Nanobody variants against a RelE/StbE family toxin

The target is a type II toxin-antitoxin system mRNA interferase toxin of the RelE/StbE family, from the Patescibacteria group.

Target sequence: MLNIITDTKFKKSFKKKDKFVQNKTIERIRIFRKDPFNILLNNHSLEGEYKGKRSFNITGDYRIIFYYINEDTVCFIDIGTHSELYE

Starting nanobody, numbered sequentially along the chain: EVQLLESGGGLVQPGGSLRLSCAASGFPIMPGRMSWVRQAPGKGPEWVSGIYVVIDVEYYADSVKGRFTISRDNSKNTLYLQMNSLRAEDTAVYYCARVTLKGLGNPNGYTYRGQGTLVTVSS

Structure prediction before any mutation:
């Protein structure tokens, strides 16, 4: 299973989400840790501002931005909707 | 069998410190939300602190912010509460608690707690 490290910005953004989004986030993280390429997650590389980063889907328009530290460990850098993350 | 065993309570003077432990068995703490709840004699339970373990996101009641720190050791399946600058008002039985799927629809629900450990803050 993947190990997760979280950036301070991710923690602040997560705390601002309502409880429904927070609960869904935990559910999707459980799936992600076991199978990061599960089809429900739409795990994919990002371009532009987030070049070198990846995202996976939570619910609705919410996603987590992350990158691999190594084969077994990821760092979550932010969470939000498309507009929240890309301004 | 799900078990939560709190320890580390005792008698301490105001301004002192204690570290509580909660050994969990029958389930891993890693994927869920864990909390500390306390109950003073003759009063209802009061939520103290919580953590989403998998993402290391911590919450604190206003009454304990800056004085208490929740943490864990996933390899020992153990939750901790470091309590500093203790006050007489912190005297209570302290419980660790697990929030399961039964509580996800009700944000303040706690599904399981241990037998507790007594913290007495007195001169």
């Amino acid at each position: 299973m993947l190990n997760i490290i979280t950036d301070t910005k991710f923690k602040k953004s997560f705390k601002k989400k309502d409880k429904f989004v927070q609960n869904k986030t935990i559910e999707r993280i459980r799936i992600f840790r076991k199978d990061p390429f599960n089809i429900l997650l739409n795990n994919h590389s990002l371009e532009g501002e987030y070049k070198g980063k990846r995202s996976f889907n939570i619910t609705g328009d919410y996603r987590i931005i992350f990158y691999y530290i190594n084969e077994d460990t990821v760092c979550f850098i932010d969470i939000g909707t498309h507009s929240e993350l890309y301004e | 069998e799900v078990q939560l065993l709190e320890s580390g309570g005792g008698l301490v003077q105001p301004g002192g410190s204690l570290r509580l432990s909660c050994a969990a068995s029958g389930f891993p703490i890693m994927p869920g939300r864990m909390s500390w709840v306390r109950q003073a004699p003759g009063k209802g339970p009061e939520w103290v602190s919580g953590i989403y373990v998998v993402i290391d996101v911590e919450y604190y009641a206003d009454s304990v912010k800056g004085r208490f720190t929740i943490s864990r050791d996933n390899s020992k399946n153990t939750l901790y509460l470091q309590m500093n600058s203790l006050r007489a008002e912190d005297t209570a039985v302290y419980y660790c608690a697990r929030v399961t799927l039964k509580g996800l629809g009700n944000p303040n629900g706690y599904t399981y707690r241990g037998q507790g450990t007594l913290v007495t803050v007195s001169s």

Every structure and every effect on binding described here comes from computation, not from an experiment.

Problem: Does Met30 to Ile, in CDR1, make this nanobody a weaker predicted binder?

Solution: No, it is predicted to be a stronger one, and this variant becomes the parent sequence. Both side chains only graze target Arg33, so the direct contact does not explain the gain. Elsewhere, binder Leu101 now meets target Asn23, and the binder's own Arg33 lies near the like charge of target Arg30 instead of Lys19. The branched Ile may change how the loops settle.

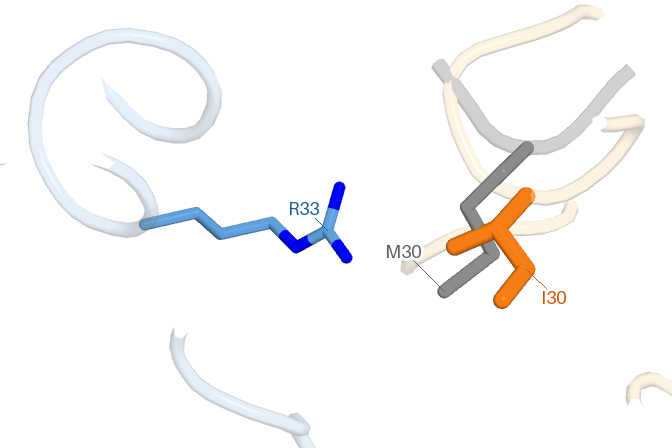
Met30 to Ile beside target Arg33, with the old side chain gray, the new one orange and the target blue. Only one of the repeated predictions is pictured each time, with dashes for its possible hydrogen bonds; the discussion ignores those that don't recur across predictions.

Problem: Can I order Ile55 to Tyr, in CDR2, without worrying about losing binding?

Solution: No, predicted binding drops sharply. Ile55 nestles among target Thr6, Phe10, Phe14, Ile26 and Phe76, with a backbone hydrogen bond to Thr6. The variant cannot be placed reliably, perhaps because a long, polar-tipped ring suits this largely hydrophobic pocket poorly.

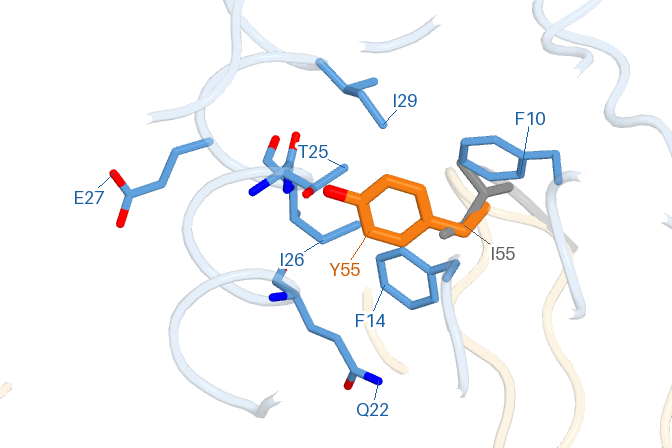
Ile55 to Tyr, laid onto the parent pose near target Phe10, Phe14 and Ile26.

Problem: Is Ile55 to Trp a neutral change as far as binding goes?

Solution: No, it is predicted to be very detrimental, and again no dependable pose emerges. Trp is hydrophobic but much larger than Ile, which suggests that the pocket selects for shape as well as greasiness.

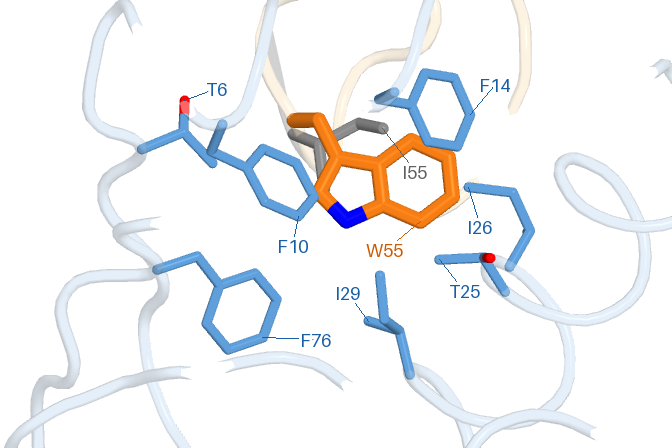
Ile55 to Trp, laid onto the parent pose near target Phe10, Phe14 and Phe76.

Problem: I only have budget for variants that improve binding. Does Pro31 to Glu in CDR1, together with Tyr52 to Ile in CDR2, qualify?

Solution: It qualifies; predicted binding goes up greatly, and both mutations join the parent sequence. Pro31 has a backbone hydrogen bond to target Arg30, whereas Glu31 finds no lasting partner. Tyr52 rests against target Phe14 and Ile26, and Ile52 keeps the Phe14 contact, while binder Leu101 gains target Gln22. A smaller residue at 52 or a freer backbone at 31 may let the nanobody seat better, but neither mutation can be credited alone.

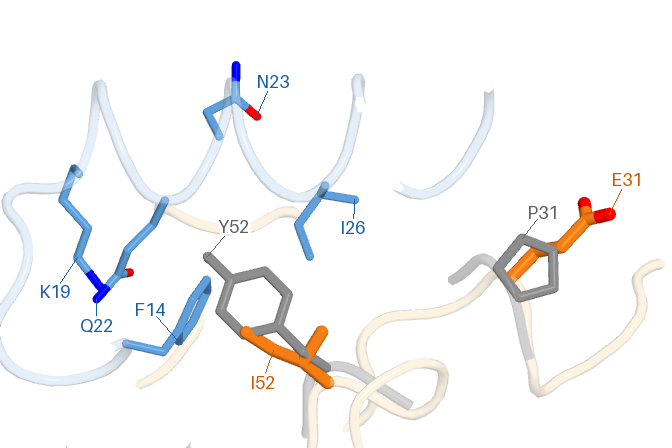
Tyr52 to Ile and Pro31 to Glu, with target Phe14, Gln22 and Ile26.

Problem: Should I prioritize Val54 to Ile, in CDR2, when choosing which binders to make?

Solution: There is no particular reason to; predicted binding is about the same, so Val54 stays. Ile keeps the contact with target Ile29 and reaches target Arg33, and binder Glu31 gains a backbone hydrogen bond to target Arg30. Extra contacts need not make a better design.

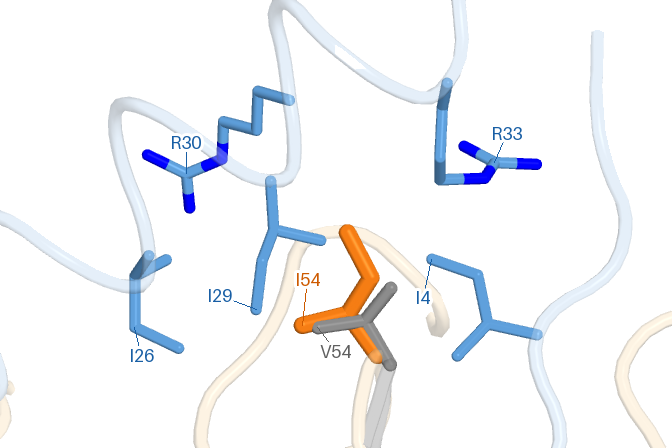
Val54 to Ile, with target Ile29, Arg30 and Arg33.

Problem: Do binder Arg33 to Lys in CDR1 and Tyr59 to Phe in CDR2 together make a weaker binder?

Solution: No, predicted binding is essentially unchanged, and neither is kept. Binder Arg33 skims target Asn23 and Ile26, and Lys skims only Ile26. Either ring at 59 lies against target Lys15, while target Ile26 trades its contact with binder Ile55 for one with Leu101. Preserving both the charge and the ring probably explains the flat result.

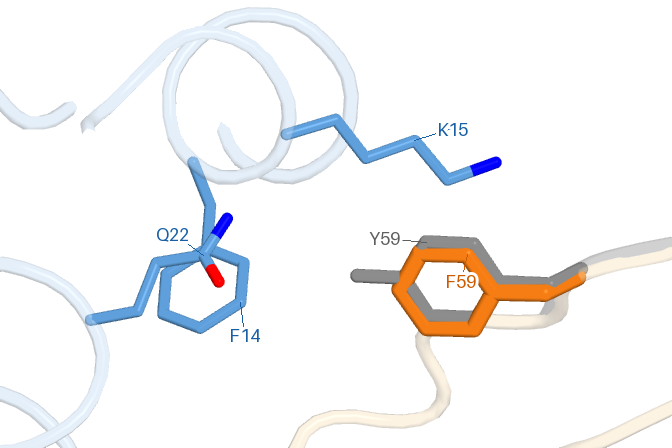
Tyr59 to Phe, with target Phe14, Lys15 and Gln22.

Problem: Can I safely order Ile30 to Trp without losing binding?

Solution: No, binding is expected to drop. Where Ile30 only brushes target Arg33, Trp presses against it and target Met1. The added contacts do not explain the loss, though the bulky ring may disturb CDR1.

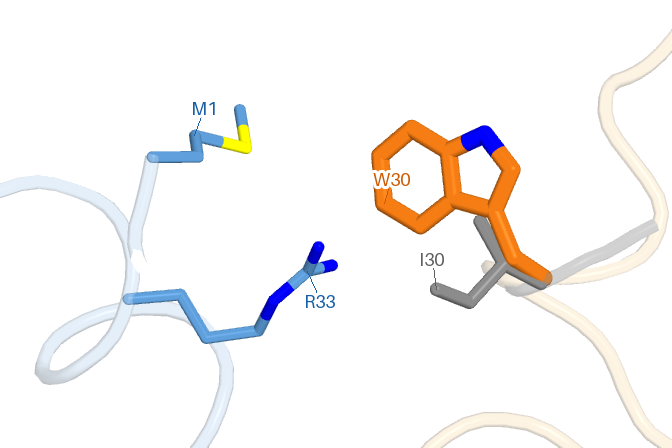
Ile30 to Trp, with target Met1 and Arg33.

Problem: Is Val57 to Leu, in CDR2, neutral for binding?

Solution: No, it is predicted to be detrimental. Both residues contact target Lys11, Phe14 and Lys15, but with Leu present, binder Ile55 loses target Ile26 and Phe76. The longer side chain may nudge Ile55 partly out of its pocket.

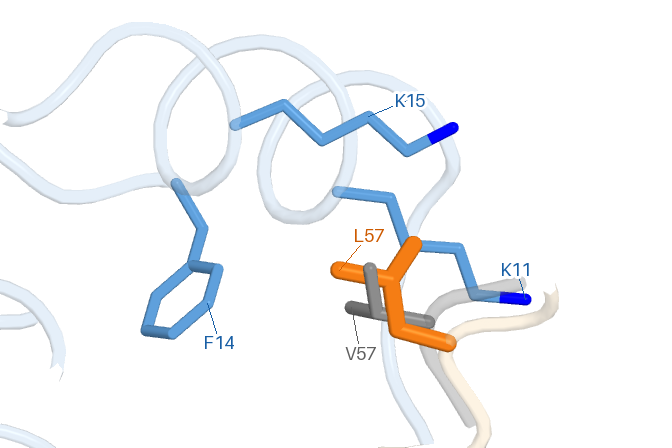
Val57 to Leu, with target Lys11, Phe14 and Lys15.

Problem: My budget covers only improved binders. Does Ile55 to Tyr with Tyr59 to Asn qualify?

Solution: It doesn't; predicted binding goes far down. The mutations replace both the pocket residue and the ring against target Lys15, and the resulting pose is too uncertain to read. Tyr55 does great harm alone, so the effect of Asn59 is unknown.

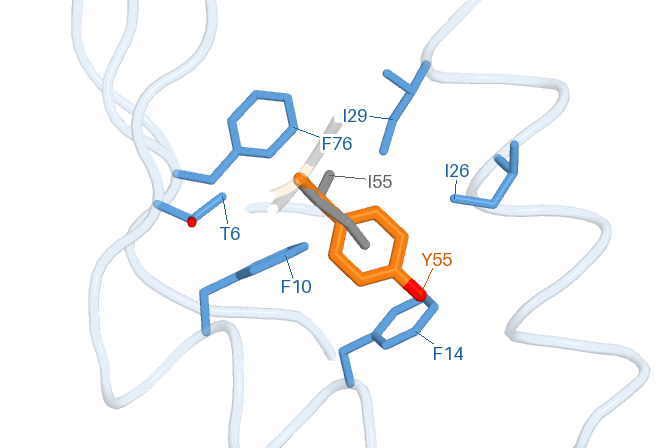
Ile55 to Tyr, overlaid on the parent pose with target Thr6, Phe14 and Phe76.

Problem: Should I prioritize binder Arg33 to Phe with Ile52 to Phe?

Solution: No, deprioritize it; predicted binding falls steeply. Phe33 turns a glancing contact with target Ile26 into full packing, and Phe52 adds Ile26 to the existing contact with target Phe14. Two rings may crowd this patch, but the contacts do not show which is at fault.

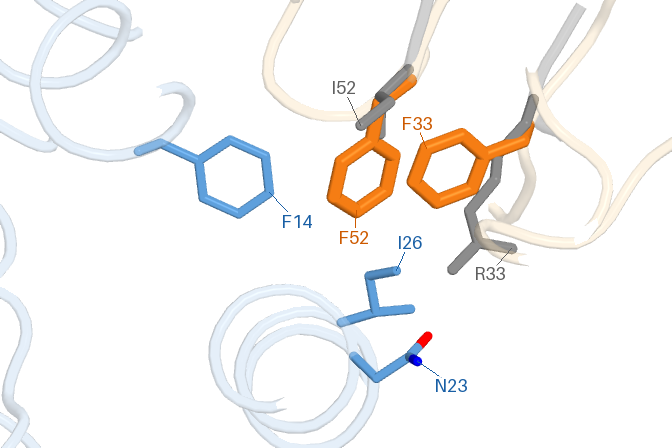
Ile52 to Phe and binder Arg33 to Phe, with target Phe14, Asn23 and Ile26.

Problem: Does Ile55 to Glu with Tyr59 to Arg weaken the binder?

Solution: Yes, it is predicted to be much weaker, with no trustworthy pose. Glu would bury a charge among the phenylalanines that surround Ile55, and Arg would put a positive charge where Tyr59 meets target Lys15. Either could contribute.

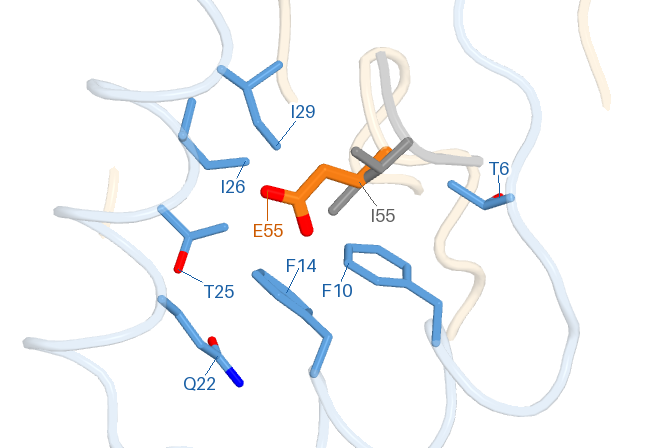
Ile55 to Glu, overlaid on the parent pose with target Phe10, Phe14 and Ile26.

Problem: Can I order Ile55 to Asn with Tyr59 to Phe and expect to keep binding?

Solution: No, predicted binding drops heavily, and the variant's placement is uncertain. Phe59 is tolerated alongside Lys33, so suspicion falls on Asn55, which is close to Ile in size but probably too polar for the pocket.

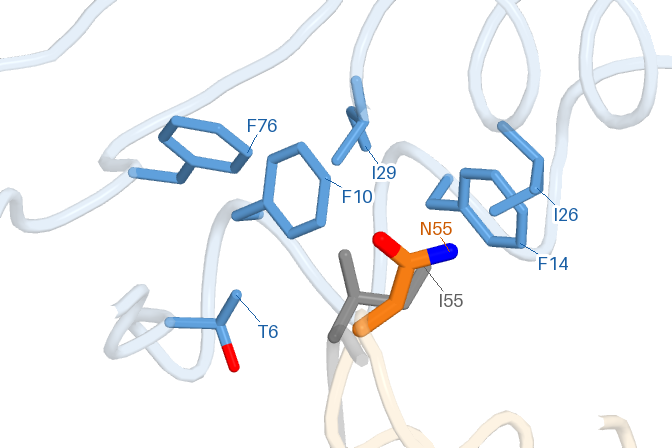
Ile55 to Asn, overlaid on the parent pose with target Phe10, Phe14 and Phe76.

Problem: Is binder Arg33 to Ile a neutral change?

Solution: No, it is predicted to be beneficial, and Ile33 enters the parent sequence. Arg lightly touches target Asn23 and Ile26, and Ile only grazes Ile26, which loses its contact with binder Ile55. Since no packing is gained, the benefit may come from removing a positive charge that faces a surface rich in Lys and Arg.

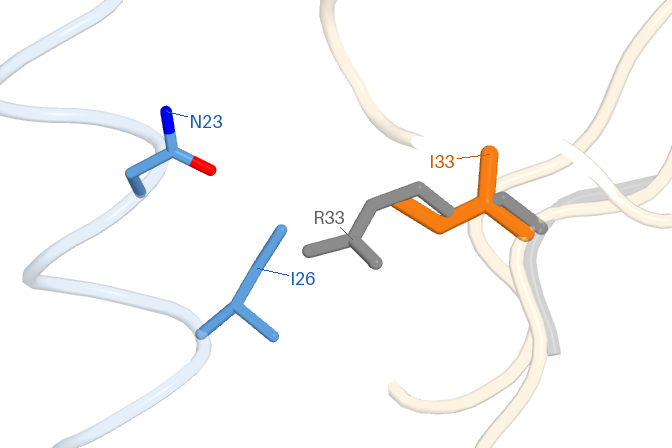
Binder Arg33 to Ile, with target Asn23 and Ile26.

Problem: If I can pay only for better binding, does Ile33 to Leu with Ile55 to Tyr qualify?

Solution: It doesn't; computed binding goes down sharply. Leu33 sits more fully against target Ile26. Tyr55 keeps the contacts of Ile55, adds target Thr25, Ile26 and Ile29, and hydrogen bonds to the Thr25 backbone. These gains do not explain the result, but every variant carrying Tyr55 fares badly, which suggests that accommodating the ring is costly.

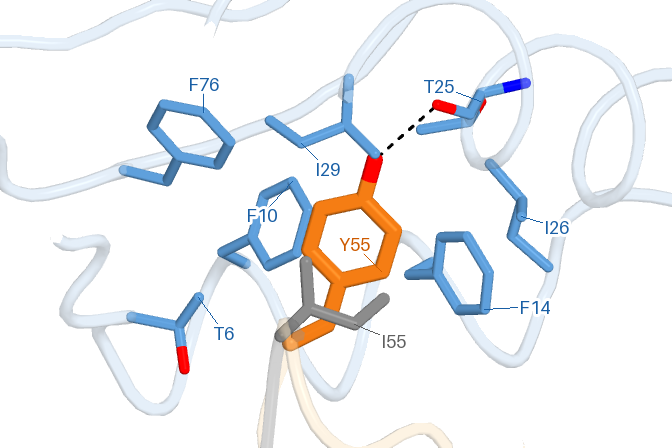
Ile55 to Tyr, with target Phe14, Thr25, Ile26 and Ile29.

Problem: Should Glu31 to Asp with Ile55 to Gln be high on my list?

Solution: No, move it down; predicted binding falls a long way. Asp31 gives up only a faint touch on target Arg30. Gln55 keeps the backbone bond to target Thr6 and lies against Phe14 and Ile29, but loses the packing with Thr6, Phe10 and Phe76. The poorly filled pocket is the likelier cause.

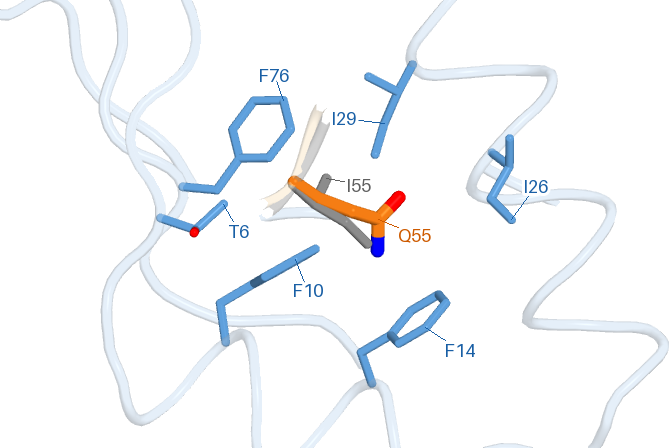
Ile55 to Gln, with target Thr6, Phe10, Phe14 and Phe76.

Problem: Do Ile52 to Leu and, in CDR3, Leu101 to Ile make a weaker binder?

Solution: Yes, it is predicted to be weaker. Either residue at 52 contacts target Phe14 and Ile26. Leu101 spans target Lys19, Gln22, Asn23 and Ile26, whereas Ile101 misses Lys19. Branching appears to matter even at equal size, though the two effects cannot be separated.

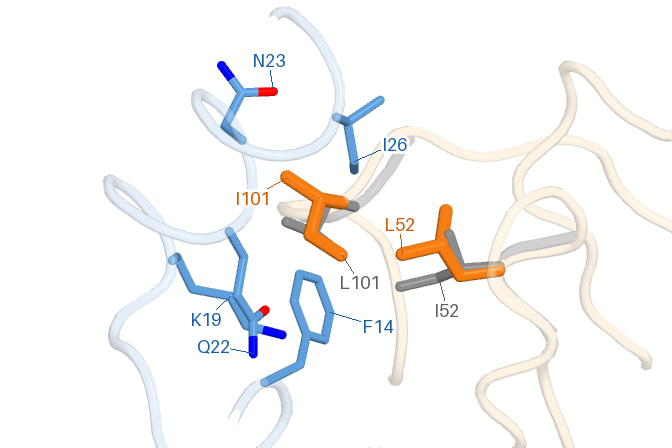
Leu101 to Ile and Ile52 to Leu, with target Phe14, Lys19, Gln22 and Ile26.

Problem: Can I order Glu58 to Arg, in CDR2, without worrying about binding?

Solution: Yes, binding is expected to hold about steady, and Glu58 stays. Both residues hydrogen bond to target Lys15 through the backbone, which probably explains why reversing the charge matters so little.

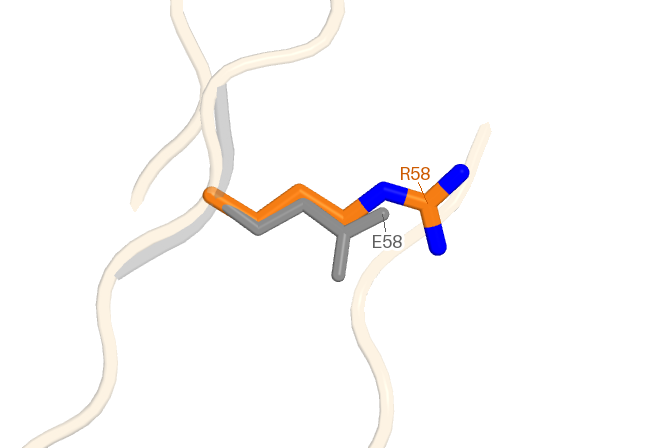
Glu58 to Arg, with no target residue close enough to be drawn.

The best design carries Met30 to Ile, Pro31 to Glu, Arg33 to Ile and Tyr52 to Ile. It is predicted to bind far better than the start, and its interface is modelled with confidence.

Final sequence: EVQLLESGGGLVQPGGSLRLSCAASGFPIIEGIMSWVRQAPGKGPEWVSGIIVVIDVEYYADSVKGRFTISRDNSKNTLYLQMNSLRAEDTAVYYCARVTLKGLGNPNGYTYRGQGTLVTVSS

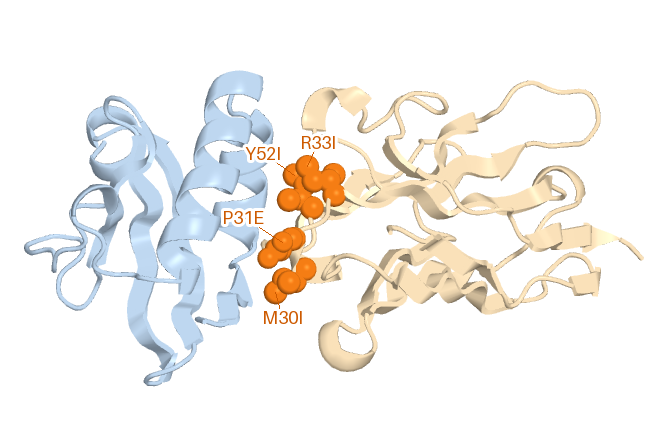
The whole final complex, with the target pale blue, the binder pale orange and the side chains that differ from the start as orange spheres.

The predictions favor a binder that grips this mostly helical site with compact hydrophobic side chains in CDR2. Ile55 is central, fitting against target Thr6, Phe10, Phe14 and Phe76. Around it, Ile52 covers target Phe14 and Ile26, Val54 meets target Ile29, and Val57 lies against target Lys11, Phe14 and Lys15. Binder Asp56, never varied here, forms a salt bridge with target Lys11, while the backbone at 58 and a ring at 59 engage target Lys15. From CDR3, Leu101 covers target Lys19, Gln22, Asn23 and Ile26.

In CDR1, the predictions favor Ile at 30 and Ile over Arg at 33, and in CDR2 they tolerate Ile at 54 and Arg at 58. They disfavor aromatic, polar or charged replacements at 55, Trp at 30, Leu at 57, paired rings at 33 and 52, and Leu52 combined with Ile101. On this target, they reward a side chain that fits over one that simply touches more.